User: The target is a bacterial cysteine-rich CPCC domain-containing protein: MQQAICPCCRFPTLEKRGNDDICKVCKWQDDGQDDPHADEVWGGPNFDYSLTEARKNFKTYRIMFRESDREN
The starting design is a 73-residue minibinder: SPMSLTEILPVLAKILKKNPGQIAQTVDTLREQFDDIPEVIQELKFAKEDIKRESGSKGQMEVVDKMIALLRQ

Modelled complex:
Amino acid sequence: MQQAICPCCRFPTLEKRGNDDICKVCKWQDDGQDDPHADEVWGGPNFDYSLTEARKNFKTYRIMFRESDREN
Amino acid sequence: SPMSLTEILPVLAKILKKNPGQIAQTVDTLREQFDDIPEVIQELKFAKEDIKRESGSKGQMEVVDKMIALLRQ
């Protein structure tokens, strides 16, 4: 069965959308957020991140998190 | 912590062995997310050697070969 595409990093890392699975690549925990709502902060498992911010962070840092929120 | 390209590619090979119809789209995502395509190809070659050593999975090695071939187009 095809894997679902993580909306943050766009790799096929999820069993299905909206199931709170953690993407193994970018660490986005998928609450079902996607493009119509990408700029919104939903406040669930991704805390105060919007999908838009998570995508920008992946492009820069290879993980959804701000530098301030990462373990070093 | 961030995953390096070295860590990402084996994860993708394992997924794509089970879902080979998603290989082309995954290569498109690699092109979108990484600027240095020669580096991606080199890292895929390293991933193939690691797969051979670790499990010997011919299916995962085939995925890696297909990804390299598509990136060279």
């Amino acid at each position: 069965m095809q894997q679902a595409i993580c909306p943050c990093c766009r790799f096929p890392t999820l069993e299905k959308r909206g199931n709170d699975d953690i993407c193994k690549v970018c660490k986005w925990q998928d609450d079902g957020q996607d493009d119509p709502h990408a700029d919104e902060v939903w406040g669930g498992p991704n805390f105060d991140y919007s999908l838009t911010e998570a995508r920008k962070n992946f492009k820069t840092y290879r993980i959804m998190f701000r530098e301030s929120d990462r373990e070093n | 912590s961030p995953m390096s390209l070295t860590e990402i590619l084996p994860v993708l090979a394992k997924i794509l062995k089970k879902n080979p119809g998603q290989i082309a789209q995954t290569v498109d995502t690699l092109r979108e997310q990484f600027d240095d395509i020669p580096e991606v190809i080199q890292e895929l070659k390293f991933a193939k050697e690691d797969i051979k050593r670790e499990s010997g999975s011919k299916g995962q090695m085939e995925v890696v070969d297909k990804m390299i071939a598509l990136l060279r187009q």
Where do they meet?

Model: Mostly along target loops. The binder's first two helices surround target Phe11, with further contacts near the target's N-terminus, Lys24 and Val25, and Phe58 through Ile63. However plausible they look, all structures and binding effects here are computed, not measured.

User: Binder Ile15 rests against target Gln3, Pro12 and Thr13. Is binding lost with p.Ile15Asn?

Model: Yes, predicted binding declines. Asparagine hydrogen-bonds to target Gln3 and the Pro12 backbone but leaves Thr13. Those bonds probably cannot repay the loss of nonpolar packing.

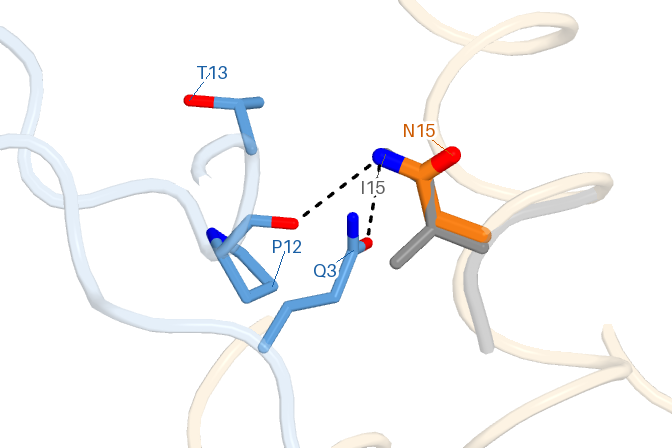
Binder p.Ile15Asn beside target Gln3, Pro12 and Thr13, with the old side chain gray, the new one orange and target residues blue. Each close-up shows one of several predicted models, with close polar atoms joined by dashes; the description keeps to bonds found in a majority of the models.

User: Binder Pro2 touches target Arg62, Ile63 and Arg70. Binder Glu32 salt-bridges target Arg10 and bonds through its backbone to Lys59, while binder Phe34 lies against target Arg62. Would you expect p.Pro2Trp/p.Glu32Asp/p.Phe34Ser to help engagement?

Model: No, it should hinder engagement. Aspartate keeps the salt bridge, but the Lys59 bond goes, and neither tryptophan nor serine holds Arg62. Binder Ile15 and Gln33 also shed contacts. Uncovering target Arg62 may matter, though no substitution is isolated.

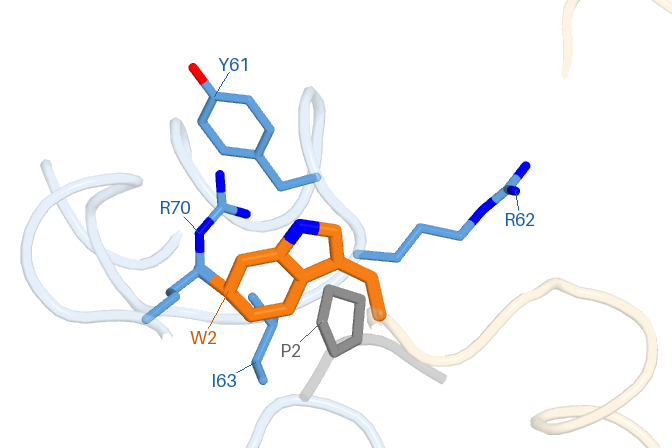
Binder p.Pro2Trp with target Tyr61, Arg62, Ile63 and Arg70.

User: Back at binder Ile15, against target Gln3, Pro12 and Thr13, which direction does binding move with p.Ile15Phe?

Model: Downward, in the prediction. The ring keeps only target Thr13. Taken with asparagine, this suggests the spot needs isoleucine's branched shape as well as its nonpolar character.

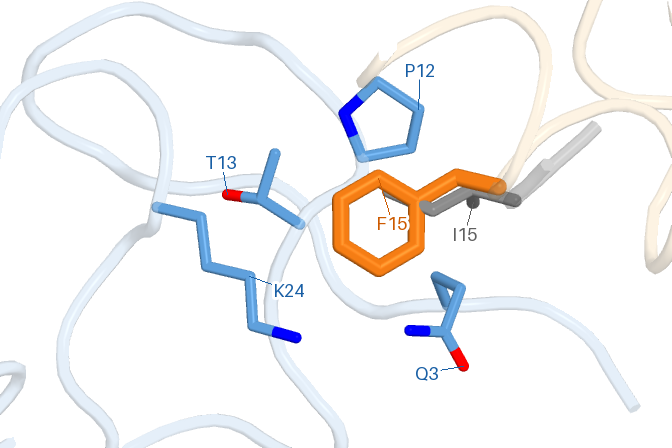
Binder p.Ile15Phe with target Gln3, Pro12, Thr13 and Lys24.

User: I'm tempted to drop p.Pro2Lys, which replaces the proline against target Arg62, Ile63 and Arg70. Would I miss a better binder?

Model: No, drop it; modelled binding declines. Lysine only grazes target Tyr61, Ile63 and Arg70. A flexible, positive side chain probably settles poorly near two arginines.

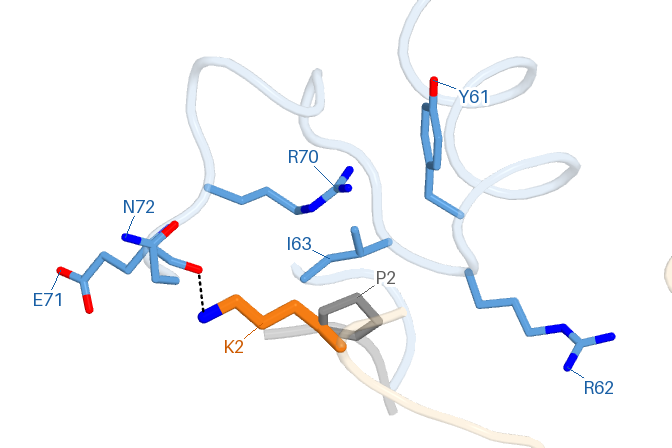
Binder p.Pro2Lys near target Tyr61, Arg62, Ile63 and Arg70.

User: Binder Gln22 contacts target Gln2 and Gln3 and hydrogen-bonds to the Gln3 backbone. Predict the consequence of p.Gln22Leu.

Model: Probably no change in engagement, so the starting design remains the incumbent, the best so far. Leucine keeps both packing contacts without the bond, which appears dispensable. Binder Asn19 trades its bond to target Gln2 for contact with Gln3.

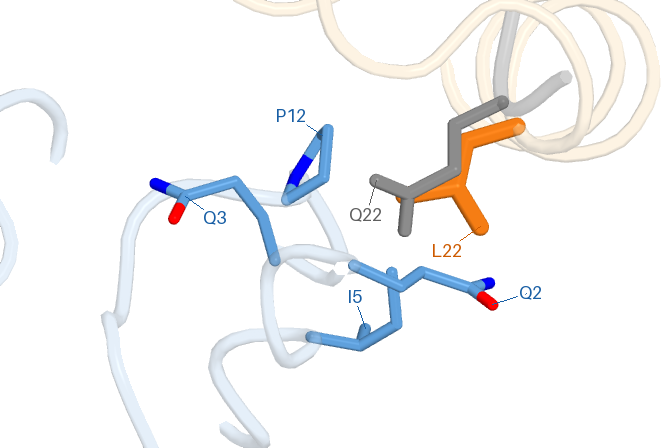
Binder p.Gln22Leu with target Gln2, Gln3, Ile5 and Pro12.

User: Binder Ser1 brushes target Lys27, Ile63 and Glu71, binder Ile8 meets target Val25, and binder Glu32 holds target Arg10 and Lys59. How would p.Ser1Tyr/p.Ile8Tyr/p.Glu32Asp change engagement?

Model: It weakens predicted engagement. Binder Tyr8 adds target Lys24 and bonds to the Val25 and Arg62 backbones, but Tyr1 only skims target Arg70 and Asp32 lacks the salt bridge. Binder Met3, Ile15 and Gln33 lose packing, so local gains may come at the expense of overall fit.

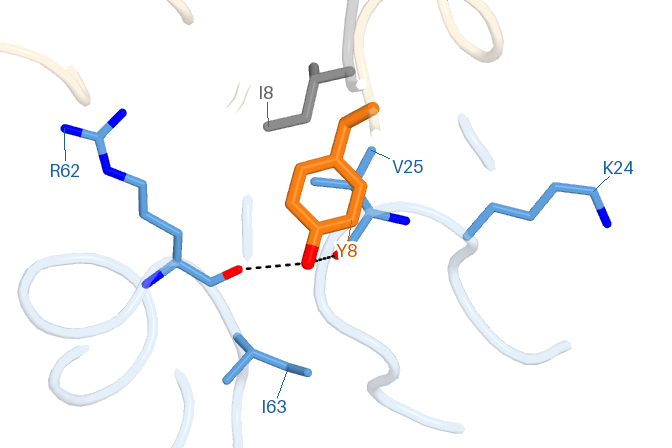
Binder p.Ile8Tyr with target Lys24, Val25, Arg62 and Ile63.

User: Given binder Ser1's faint contact with target Lys27, Ile63 and Glu71, is binding lost with p.Ser1Arg?

Model: Yes, computed binding declines. Arginine merely brushes target Ile63. Such marginal contacts do not explain the result.

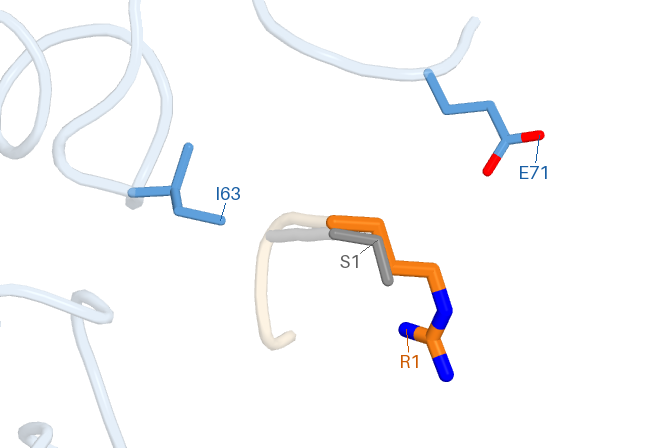
Binder p.Ser1Arg near target Ile63 and Glu71.

User: Binder Gln33 lies against target Phe11 and Phe58, bonds to the Cys9 backbone, and uses its own backbone to bond to Arg62. Would you expect p.Gln33Leu to help?

Model: No, it should hinder engagement. Leucine keeps both aromatic contacts but neither bond, and binder Glu32 loses its bond to target Lys59. Glutamine's amide probably anchors this end of the helix.

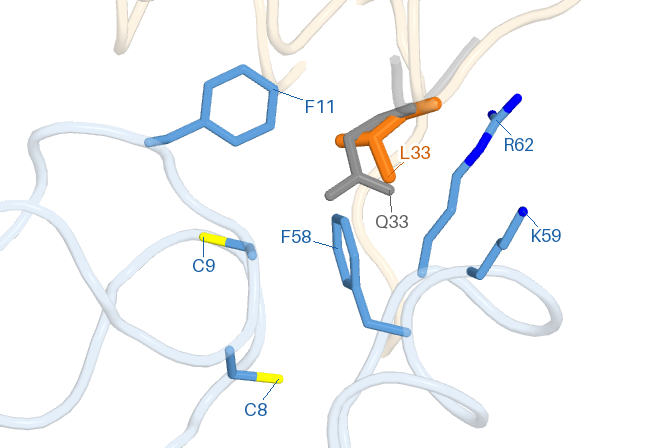
Binder p.Gln33Leu with target Cys9, Phe11, Phe58, Lys59 and Arg62.

User: Binder Pro2 meets target Arg62, Ile63 and Arg70; binder Ile15 meets target Gln3, Pro12 and Thr13; binder Gln25 meets target Ile5. Which direction does binding move with p.Pro2Ile/p.Ile15Trp/p.Gln25Ile?

Model: Sharply downward, as modelled. The new residues lose target Ile63, Pro12 and Ile5, respectively. Binder Asn19 also loses its bond, and Gln33 slips off target Phe11. The damage may be cumulative, but its shares are unknown.

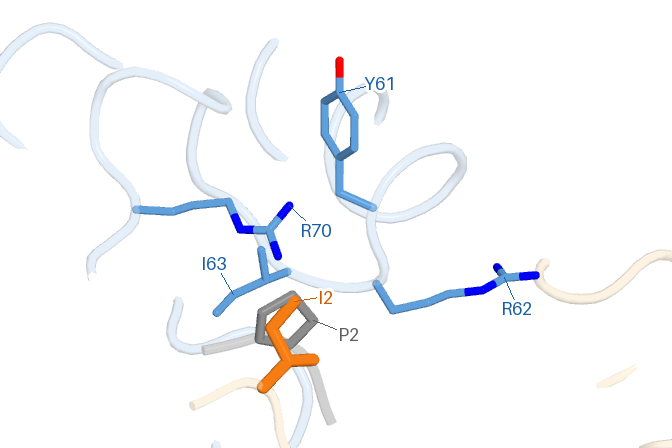
Binder p.Pro2Ile with target Tyr61, Arg62, Ile63 and Arg70.

User: Might dropping p.Pro2Trp/p.Leu12Met/p.Gln33Trp mean missing a better binder? Binder Pro2 sits by target Arg62, Ile63 and Arg70, while binder Leu12 and the hydrogen-bonding Gln33 share target Phe11.

Model: No, drop it; predicted binding falls steeply. Binder Met12 adds target Pro12, and Trp33 keeps both bonds while adding packing against target Cys9 and Lys59. However, binder Trp2 scarcely reaches target Ile63, and Glu32 loses its Lys59 bond. The added bulk may strain the fit, though no single culprit emerges.

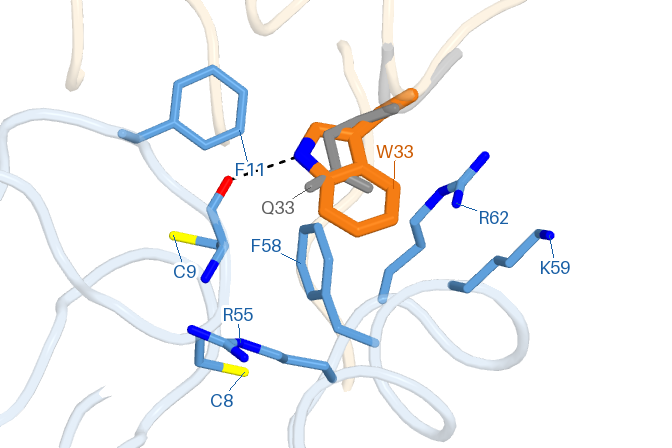
Binder p.Gln33Trp with target Cys9, Phe11, Phe58, Lys59 and Arg62.

User: Binder Glu32 has that salt bridge to target Arg10 and backbone bond to Lys59. Predict the consequence of p.Glu32Met alone.

Model: Probably no change in engagement, and the incumbent stays. Methionine lies along target Arg10 and keeps the backbone bond. Packing can apparently substitute for this charge pair.

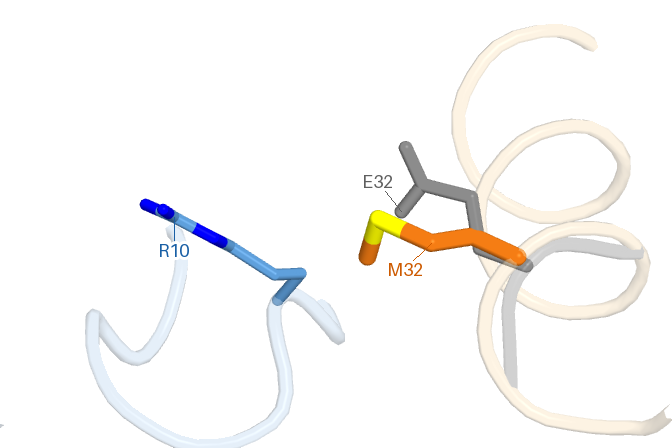
Binder p.Glu32Met beside target Arg10.

User: Binder Val11 touches target Lys24. How would p.Val11Phe change engagement?

Model: It strengthens predicted engagement and gives a new incumbent. The ring spans target Lys24 and Val25, although binder Pro2 loses target Arg70. It likely covers nonpolar surface beyond valine's reach.

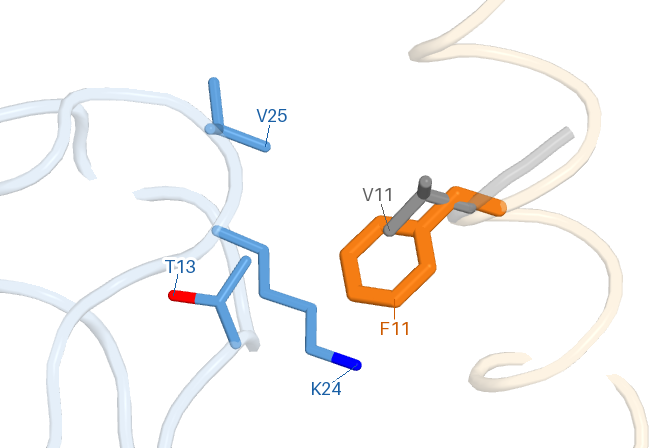
Binder p.Val11Phe with target Thr13, Lys24 and Val25.

User: Binder Met3 touches target Val25. Binder Thr29 contacts target Arg10 and Phe11 and bonds to the Arg10 backbone, while binder Glu32 holds target Arg10 and Lys59. Is the incumbent's binding lost with p.Met3Trp/p.Thr29Phe/p.Glu32Gln?

Model: Yes, predicted binding declines sharply. Binder Trp3 gains target Lys24, but Phe29 keeps only its Arg10 packing and Gln32 just grazes target Lys59. Binder Gln33 also loses its bond to target Arg62. Dismantling several neighbouring polar links is a plausible cause.

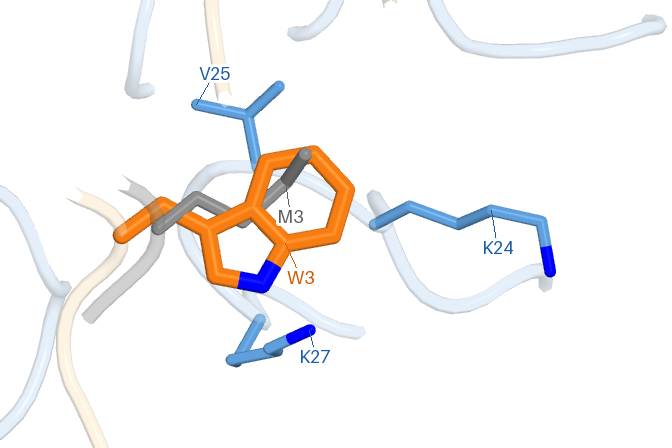
Binder p.Met3Trp with target Lys24, Val25 and Lys27.

User: Binder Asp50, in the third helix, has no lasting target contact. Would you expect p.Asp50Glu to help?

Model: No, predicted engagement seems unaffected, so the incumbent stays. Glutamate keeps the charge and likewise makes no stable contact.

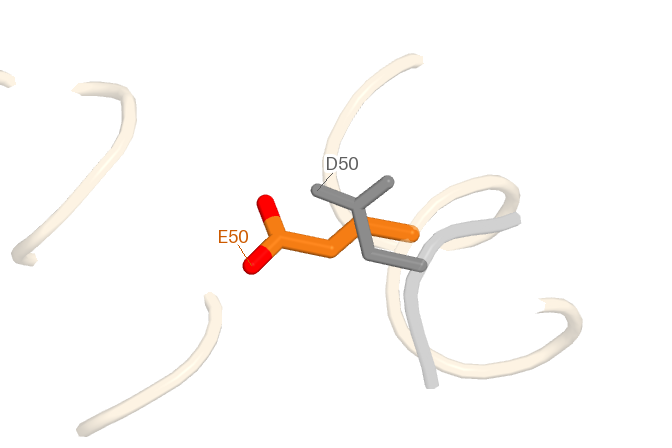
Binder p.Asp50Glu, with no target residue close enough to draw.

User: In the incumbent, binder Asn19 touches target Gln2 and bonds to the Met1 and Gln2 backbones. Which direction does binding move with p.Asn19His?

Model: Nowhere; the prediction stays flat, and the incumbent stands. Histidine keeps the bond to target Met1 and contacts Gln2 and Gln3, perhaps offsetting the lost bond with packing.

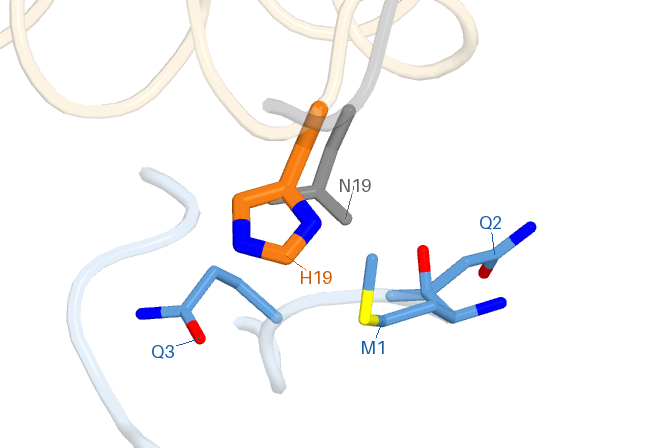
Binder p.Asn19His with target Met1, Gln2 and Gln3.

User: I'm tempted to drop p.Pro10Ile/p.Asn19His/p.Val63Ala. Binder Asn19 bonds to target Met1 and Gln2, while binder Pro10 and Val63 make no consistent contact. Would I miss a better binder?

Model: Yes, keep it; it is predicted to bind better and becomes the incumbent. Binder His19 bonds to the target Met1 backbone and touches Gln3, while Ile10 and Ala63 remain off the interface. Contacts do not explain the gain. Since histidine alone is neutral, the other substitutions probably contribute, perhaps because replacing proline regularizes the first helix.

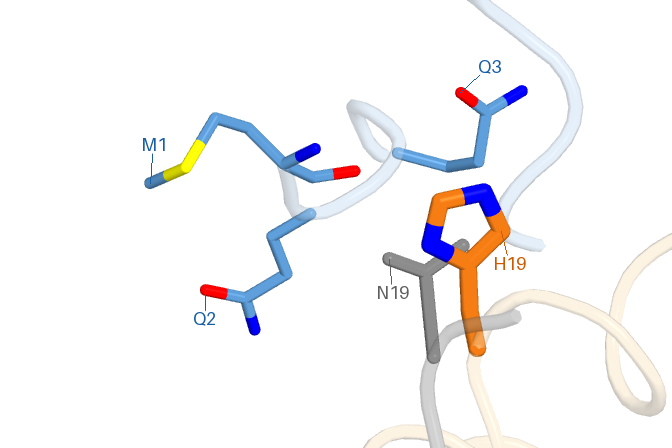
Binder p.Asn19His with target Met1, Gln2 and Gln3.

User: Which design is best overall?

Model: The one from that step, carrying p.Pro10Ile/p.Val11Phe/p.Asn19His/p.Val63Ala. It has a confidently modelled interface and better predicted binding than the start.
Its sequence is: SPMSLTEILIFLAKILKKHPGQIAQTVDTLREQFDDIPEVIQELKFAKEDIKRESGSKGQMEAVDKMIALLRQ

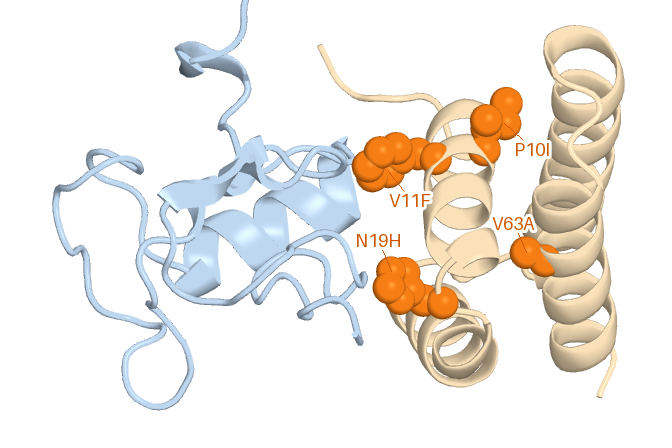
The final complex, with the target pale blue, the binder pale orange and side chains differing from the start as orange spheres.

User: What does this target want from a binder?

Model: The predictions favor enclosing target Phe11 with binder Leu12, Thr26, Thr29, Leu30 and Gln33, and keeping the backbone-directed hydrogen bonds of Thr29 and Gln33. They favor an aromatic ring at binder position 11 over target Lys24 and Val25, branched isoleucine at 15 by target Thr13, and proline at 2 by target Arg62 and Ile63. Binder positions 19, 22 and 32 tolerate histidine, leucine and methionine, respectively.

They disfavor positive side chains at binder positions 1 and 2, asparagine or phenylalanine at 15, and leucine at 33. Every step combining several interface substitutions also lowers predicted binding, even where a bulky ring gains contacts of its own.